The target was glutaredoxin, a small thiol-disulfide redox protein: MAMTKTKELVSSNAVVVFSKTYCPYCTSVKKLLDQLGAKYKVVELDTESDGSEIQTALAEWTGQRTVPNVFIGGKHIGGCDSTTAKHSQGQLVPLLTEAGAV

The starting binder was an antibody Fv: VH: EVQLVQSGAEVKKPGSSVKVSCKASGGTFSNLTISWVRQAPGQGLEWMGGIFIMFGLANYAQKFQGRVTITADESTSTAYMELSSLRSEDTAVYYCARELPDDYVLASWGQGTLVTVSS VL: NFMLTQPHSVSESPGKTVTISCTRSSGSILKGYIYWYQQRPGSAPTTVIYRENERPSGVPDRFSGSIDSSSNSASLTISGLKTEDEADYYCQSYEESRQPTVFGGGTKLTVL

This is the structural model for those sequences.
Amino acid sequence: MAMTKTKELVSSNAVVVFSKTYCPYCTSVKKLLDQLGAKYKVVELDTESDGSEIQTALAEWTGQRTVPNVFIGGKHIGGCDSTTAKHSQGQLVPLLTEAGAV
Amino acid sequence: EVQLVQSGAEVKKPGSSVKVSCKASGGTFSNLTISWVRQAPGQGLEWMGGIFIMFGLANYAQKFQGRVTITADESTSTAYMELSSLRSEDTAVYYCARELPDDYVLASWGQGTLVTVSS
Amino acid sequence: NFMLTQPHSVSESPGKTVTISCTRSSGSILKGYIYWYQQRPGSAPTTVIYRENERPSGVPDRFSGSIDSSSNSASLTISGLKTEDEADYYCQSYEESRQPTVFGGGTKLTVL
């Protein structure tokens, strides 16, 4: 089961974006993070050999079945519109700063 | 909640273009994802494309690639869909809808715009 | 891409129960959430089922949704049919791709 690997990816990195290479919403989240100067780890589930198992683990752990799936400082942020909404509400940059990503 | 109001019905000749507007209110416009869906008379719903407004990132159904352009104007909180090289089979009601990218659902719909293509 | 196949039409009497199927042509029905829309004549669609089986606020509890992975399908069930339920019903799923939205062909429900 990929649950241990998934939790280790999240705990070892200030920001993790679980993504698929062909997903425009994943591209949008990456552009937002780039615009903010954030350092982040990308896990491209369509190229990982255990990508489907990781996505299943994320769904069991967080309730979210979709990508992008974003974690900052070990906290589950959500997908594209959750991440974007936090930014518009002035909450994203403080989370990134607290995690040491900016 | 987000409300979407579309431009009025249009009658067009084959070979021309149409540009349908979709004005949004009740949210932060740049955070919206607006999809365009059409419905020919007596037919089903057909996704045409959409735009993530913050970055102007548009995606199109392969069937419409090269004929459709989806844009947004943040100063007027309005998204646009332009369909070129119109044919009679493009006669349809055109809807804009707010897509929620976390869920991939179409949560709010405009009232629809009838476009009739006839000679 | 995959397709979602629905019956073209169904009919049933007031007070009875109807089930509308939505079958995915390739890949598992479980790969994406399933949404159901109701469209009354001359109106835009509205969501009646979120994420396979959740009802939005204001949707009567006689509407329900389910998944059957053995037949690779989703179902919308309407019990206690009322004449106001007469409408077109569409299922929708997605791919995490450049063309994310996939609609079923639609089902016309007639309440006789």

Residues are numbered sequentially along each chain, not by an antibody scheme. All structures and outcomes here were predicted by computer, and none was checked by experiment.

The site comprised the target's segment from Lys20 to Gln35, a loop carrying Arg65, Thr66 and Val67, and the stretch from Gly78 to Ser88, where another loop enters a helix. Heavy-chain residues gathered around target Tyr25 and reached that last stretch, while light-chain residues mainly faced target Lys20, Tyr22 and the Arg65 loop.

The first step paired heavy-chain D102E and Y104R, and predicted binding was far looser than for the starting design, which remained the current lead. Heavy-chain Asp102 had hydrogen-bonded to the target backbone from Gly79 through Ser82; the longer glutamate missed Cys80 and Asp81. Arginine still lay against target Tyr25 but lacked the tyrosine's contact with Thr66 and bond to the Val67 backbone. Either loss could have been responsible.

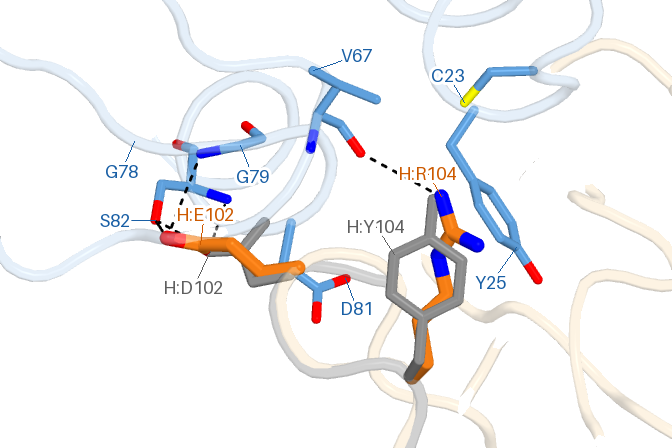
Heavy-chain D102E and Y104R, with old side chains gray, new ones orange, and target residues including Tyr25, Val67 and Asp81 blue. The close-ups each come from a single predicted structure, whose polar contacts are dashed; the text goes by what most predictions agree on, which may be fewer bonds.

Computationally, the binder carrying heavy-chain T33I and light-chain E96Q bound much less favorably than the current lead. Isoleucine preserved the contact with target Tyr25. Glutamine retained a hydrogen bond to the target's Val67 backbone but gave up the salt bridge to Lys20 and the bond to Gln55. The missing charge was a plausible cause, though neither replacement was tested alone.

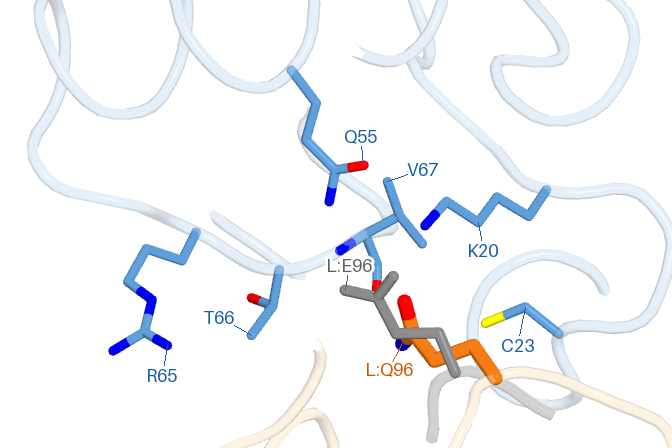
Light-chain E96Q with target Lys20, Gln55 and Val67.

Predicted binding strength with heavy-chain F52L and I53T was higher than for the current lead, and both were carried forward. Phenylalanine had rested against target Ser28 and Cys80, whereas the smaller leucine met Tyr25, whose ring offers a good surface for an aliphatic side chain. Heavy-chain position 53 made no lasting target contact in either form, although an indirect contribution remained possible.

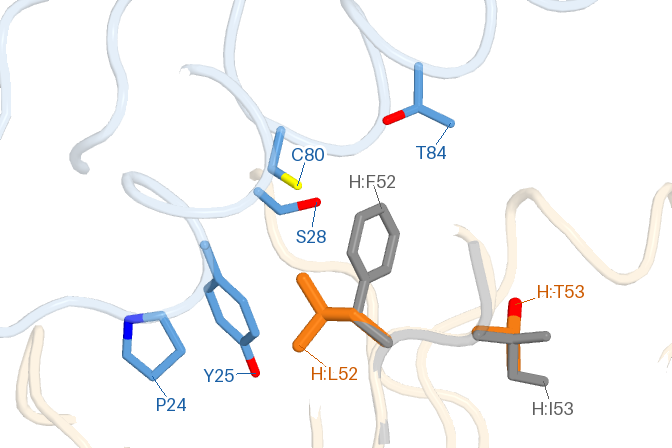
Heavy-chain F52L and I53T with target Tyr25, Ser28 and Cys80.

Heavy-chain P101S gave a binder expected to hold more tightly than the current lead, and it was adopted. Serine stayed against target Tyr25 and Cys80 while adding hydrogen bonds to both the side chain and backbone of Asp81. Its own backbone took part. Proline has no amide hydrogen to donate, so freeing that group may have mattered more than adding a hydroxyl.

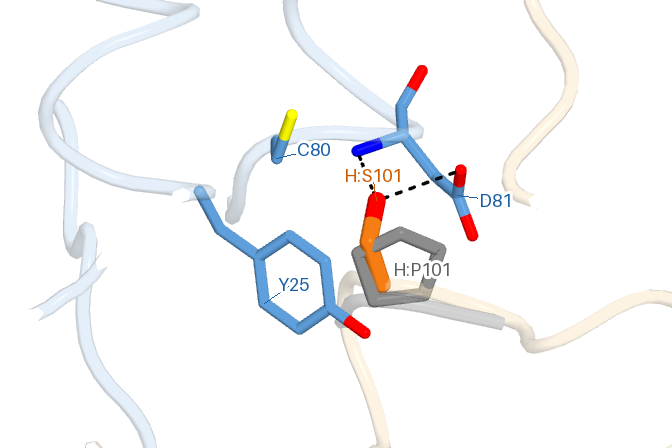
Heavy-chain P101S with target Tyr25, Cys80 and Asp81.

In the model, the binder with heavy-chain D102W and light-chain Y33N compared very unfavorably with the current lead. The bulky tryptophan lay against target Gly63, Gln64 and His76, abandoning the aspartate's bonds along Gly79 to Ser82. Asparagine hydrogen-bonded to target Arg65 but did not reproduce the tyrosine's packing against Arg65 and Thr66. Two parts of the interface had thus been disturbed together.

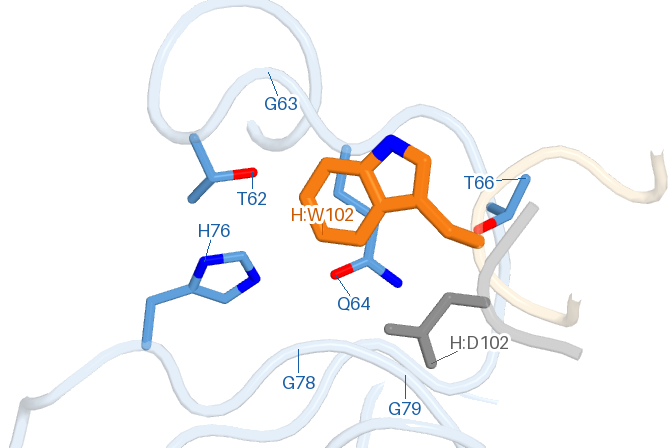
Heavy-chain D102W with target Gly63, Gln64 and His76.

With heavy-chain D102T alone, computed binding strength fell far below that of the current lead. Threonine hydrogen-bonded to target Asp81 but lost the network with the backbone from Gly79 to Ser82. A carboxylate suits the exposed amide groups at the start of a helix, and that fit apparently outweighed any repulsion from Asp81.

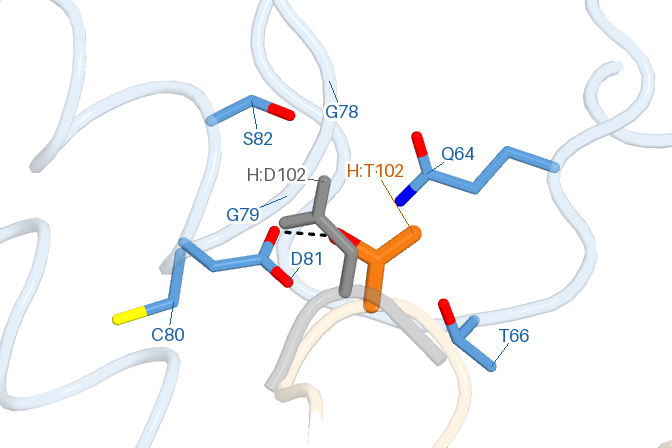
Heavy-chain D102T with target Gln64 and Gly79 through Ser82.

A step combining heavy-chain E99R and S101D left predicted binding on par with the current lead, and neither was kept. Arginine, like glutamate, touched and hydrogen-bonded to target Tyr25, suggesting that this contact required no particular charge. The new aspartate brought a like charge near target Asp81 but still bonded to it through its own backbone, as serine had.

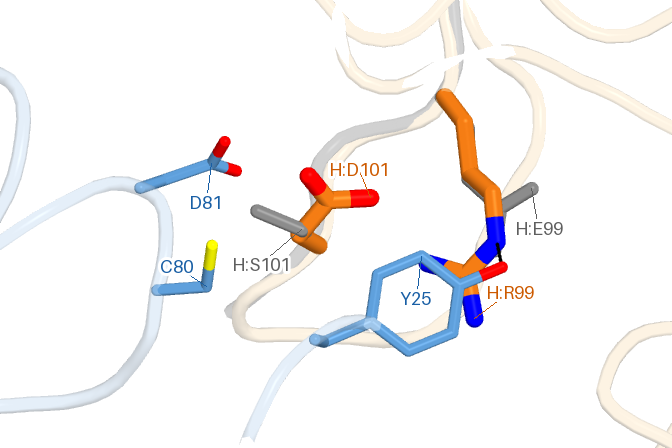
Heavy-chain E99R and S101D with target Tyr25, Cys80 and Asp81.

The binder carrying heavy-chain L57I and light-chain G32N was computed to bind more favorably than the current lead and took its place. Leucine had contacted target Thr27, Ser28 and Lys31; isoleucine reached only Ser28. Light-chain position 32 merely grazed target Arg65 before and after. Elsewhere, light-chain Arg98 gained contact with target Pro24, and light-chain Glu96 lost contact with target Thr66. These shifts did not readily explain the improvement.

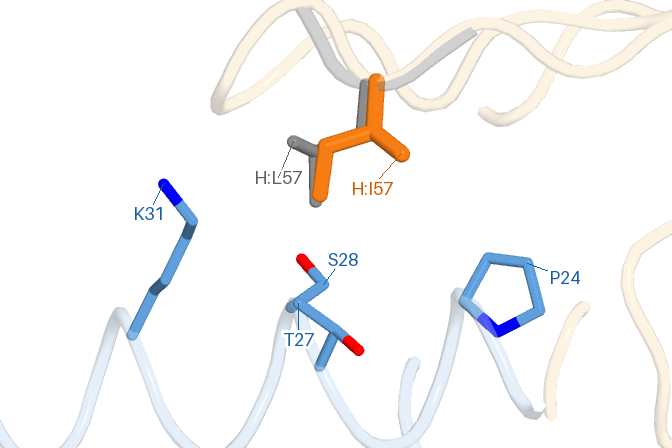
Heavy-chain L57I with target Thr27, Ser28 and Lys31.

Modelled affinity with heavy-chain N59F and Y104F seemed level with the current lead, which was retained. Heavy-chain Phe59 touched target Tyr25 as well as Pro24. Heavy-chain Phe104 remained against target Tyr25 and Thr66 but, lacking a hydroxyl, could not bond to the Val67 backbone. The ring therefore appeared more important than the hydroxyl, unless one replacement had offset the other.

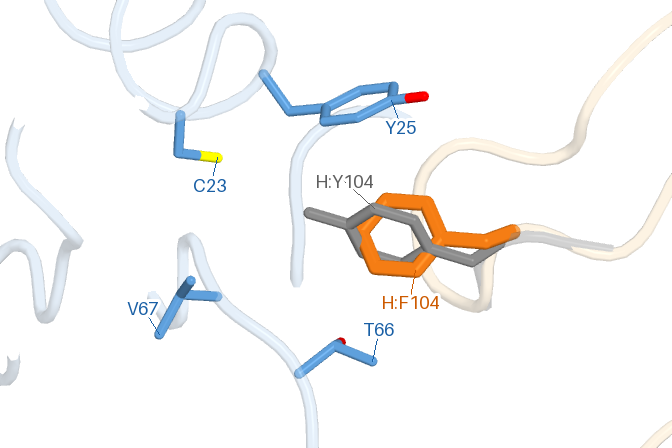
Heavy-chain Y104F with target Tyr25, Thr66 and Val67.

Light-chain K31S was predicted to bind about as tightly as the current lead and was not adopted. Both lysine and serine only brushed target Arg65, consistent with a peripheral position where length and charge counted for little.

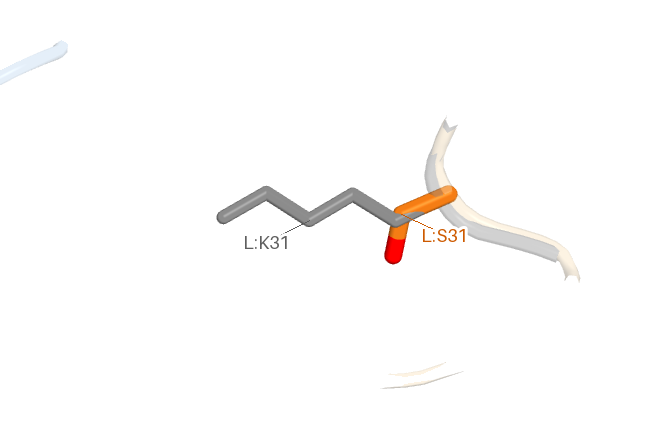
Light-chain K31S, with no target residue near enough to be drawn.

Computationally, the binder bearing heavy-chain N31L and light-chain E96W bound less well than the current lead. Leucine kept contact with target Thr84 but could not hydrogen-bond to Ser88. Tryptophan spread across target Lys20 and Tyr22 through Tyr25, at the cost of the Lys20 salt bridge and the bonds to Gln55 and Val67. Broader packing apparently did not repay the polar interactions lost at the two positions.

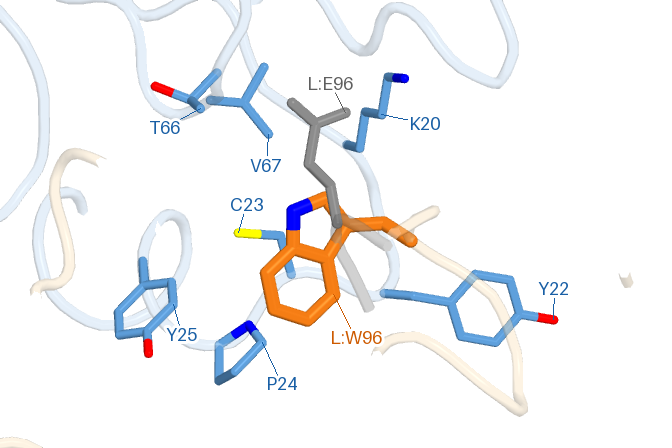
Light-chain E96W with target Lys20, Tyr22, Tyr25 and Val67.

Predicted binding strength for heavy-chain T33L with light-chain E54K roughly matched the current lead, which stood. Leucine met target Tyr25 as threonine had, and light-chain position 54 had no persistent target contact with either charge. Tolerance of leucine hinted that E96Q had driven the earlier loss alongside T33I, although isoleucine branches differently and could not be cleared.

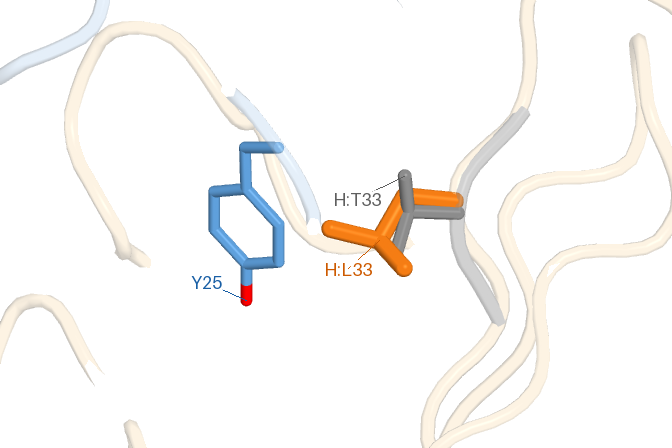
Heavy-chain T33L with target Tyr25.

Heavy-chain L52G with light-chain N32D produced a binder expected to be on par with the current lead, and the pair was set aside. Glycine gave up the contacts with target Pro24 and Tyr25, while heavy-chain Ile57 gained target Thr27 and Lys31, perhaps in compensation. The aspartate scarcely reached target Arg65. Leucine's own packing thus seemed dispensable, and any earlier benefit from F52L may have come from removing bulk.

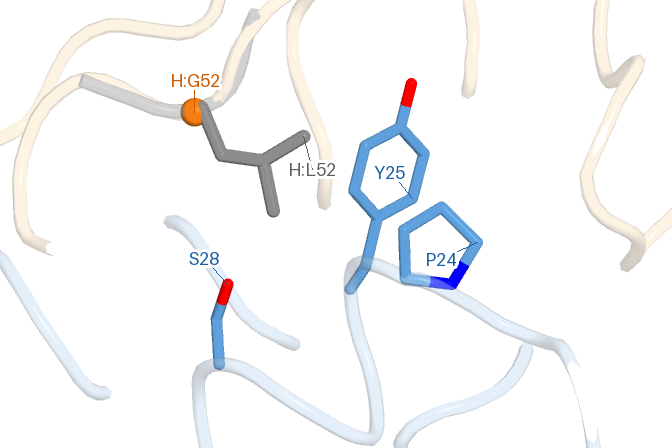
Heavy-chain L52G with target Pro24, Tyr25 and Ser28.

In the model, the light-chain R98Q variant bound comparably to the current lead and did not displace it. Arginine had lain against target Tyr22 and Pro24; glutamine instead hydrogen-bonded to the Tyr22 backbone. The exchange of packing for a polar contact appeared roughly even.

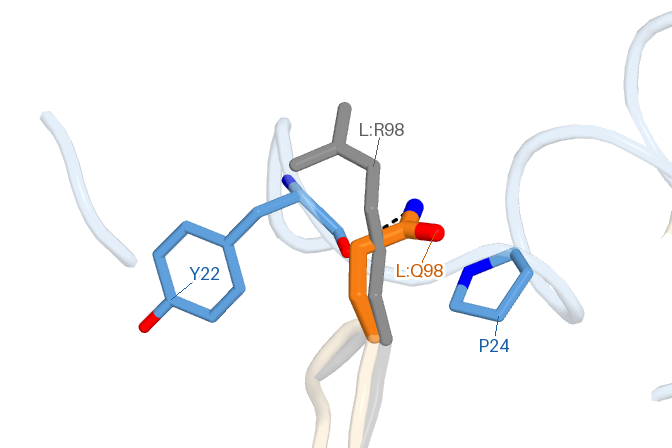
Light-chain R98Q with target Tyr22 and Pro24.

Computed affinity with heavy-chain S101N and light-chain R98I seemed level with the current lead, and neither was carried forward. Asparagine reproduced serine's hydrogen bonding to target Asp81, including the bond from its own backbone, which probably explained why it was tolerated. Isoleucine kept contact with target Pro24 but not Tyr22.

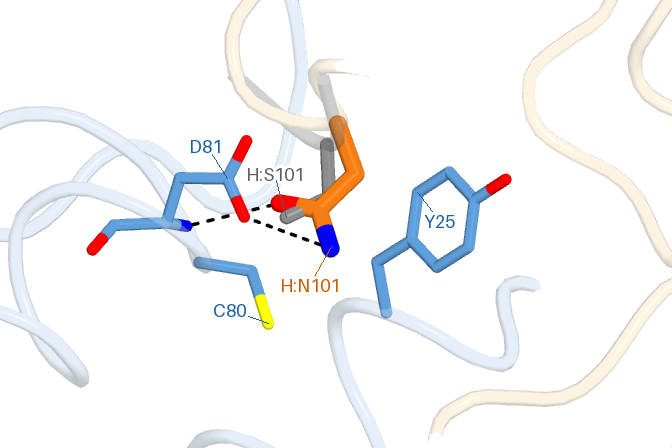
Heavy-chain S101N with target Tyr25, Cys80 and Asp81.

A step joining heavy-chain Y104T and light-chain E52D made predicted binding far looser than for the current lead. The shorter light-chain acid preserved the salt bridge to target Arg65. Threonine, however, made no stable target contact, forfeiting Tyr25, Thr66 and Val67, and nearby heavy-chain Glu99, Ser101 and Asp102 also lost interactions. Removal of the aromatic ring was the likelier cause, though it was not isolated.

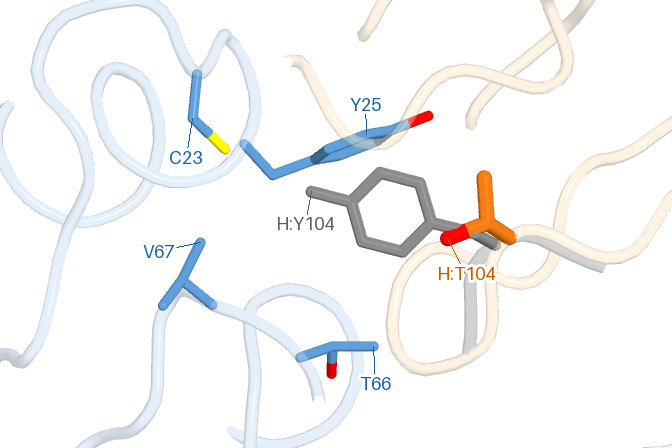
Heavy-chain Y104T with target Tyr25, Thr66 and Val67.

The best design overall carried heavy-chain F52L, I53T, L57I and P101S with light-chain G32N, and was predicted to bind far better than the start, through a confidently modelled interface.

Its sequence was: VH: EVQLVQSGAEVKKPGSSVKVSCKASGGTFSNLTISWVRQAPGQGLEWMGGILTMFGIANYAQKFQGRVTITADESTSTAYMELSSLRSEDTAVYYCARELSDDYVLASWGQGTLVTVSS VL: NFMLTQPHSVSESPGKTVTISCTRSSGSILKNYIYWYQQRPGSAPTTVIYRENERPSGVPDRFSGSIDSSSNSASLTISGLKTEDEADYYCQSYEESRQPTVFGGGTKLTVL

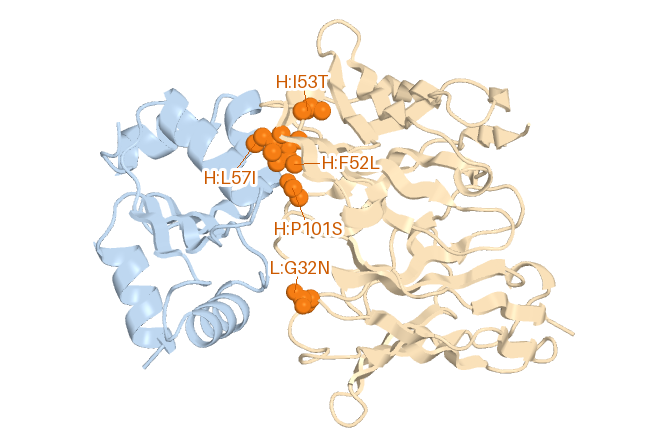
The final complex, with the target pale blue, the binder pale orange, and side chains that differ from the start as orange spheres.

The predictions favored a binder centered on the third heavy-chain hypervariable loop. The clearest preference was for aspartate at heavy-chain 102, bonded to the target backbone from Gly79 to Ser82; every design with glutamate, threonine or tryptophan there fared far worse, though only threonine was tried alone. At heavy-chain 101, they favored a small polar residue with a backbone free to bond to target Asp81, rather than proline. Paired replacements pointed to an aromatic ring at heavy-chain 104, against target Tyr25 and Thr66, and to glutamate at light-chain 96, facing target Lys20 and Gln55.

Around this core, the favored design kept light-chain Tyr33 and Glu52 against target Arg65 and had a residue smaller than phenylalanine at heavy-chain 52, while light-chain 31 and 98 tolerated change. The replacements to avoid, by these predictions, were those that traded a well-placed carboxylate for bulk or a neutral group, or removed the ring at heavy-chain 104.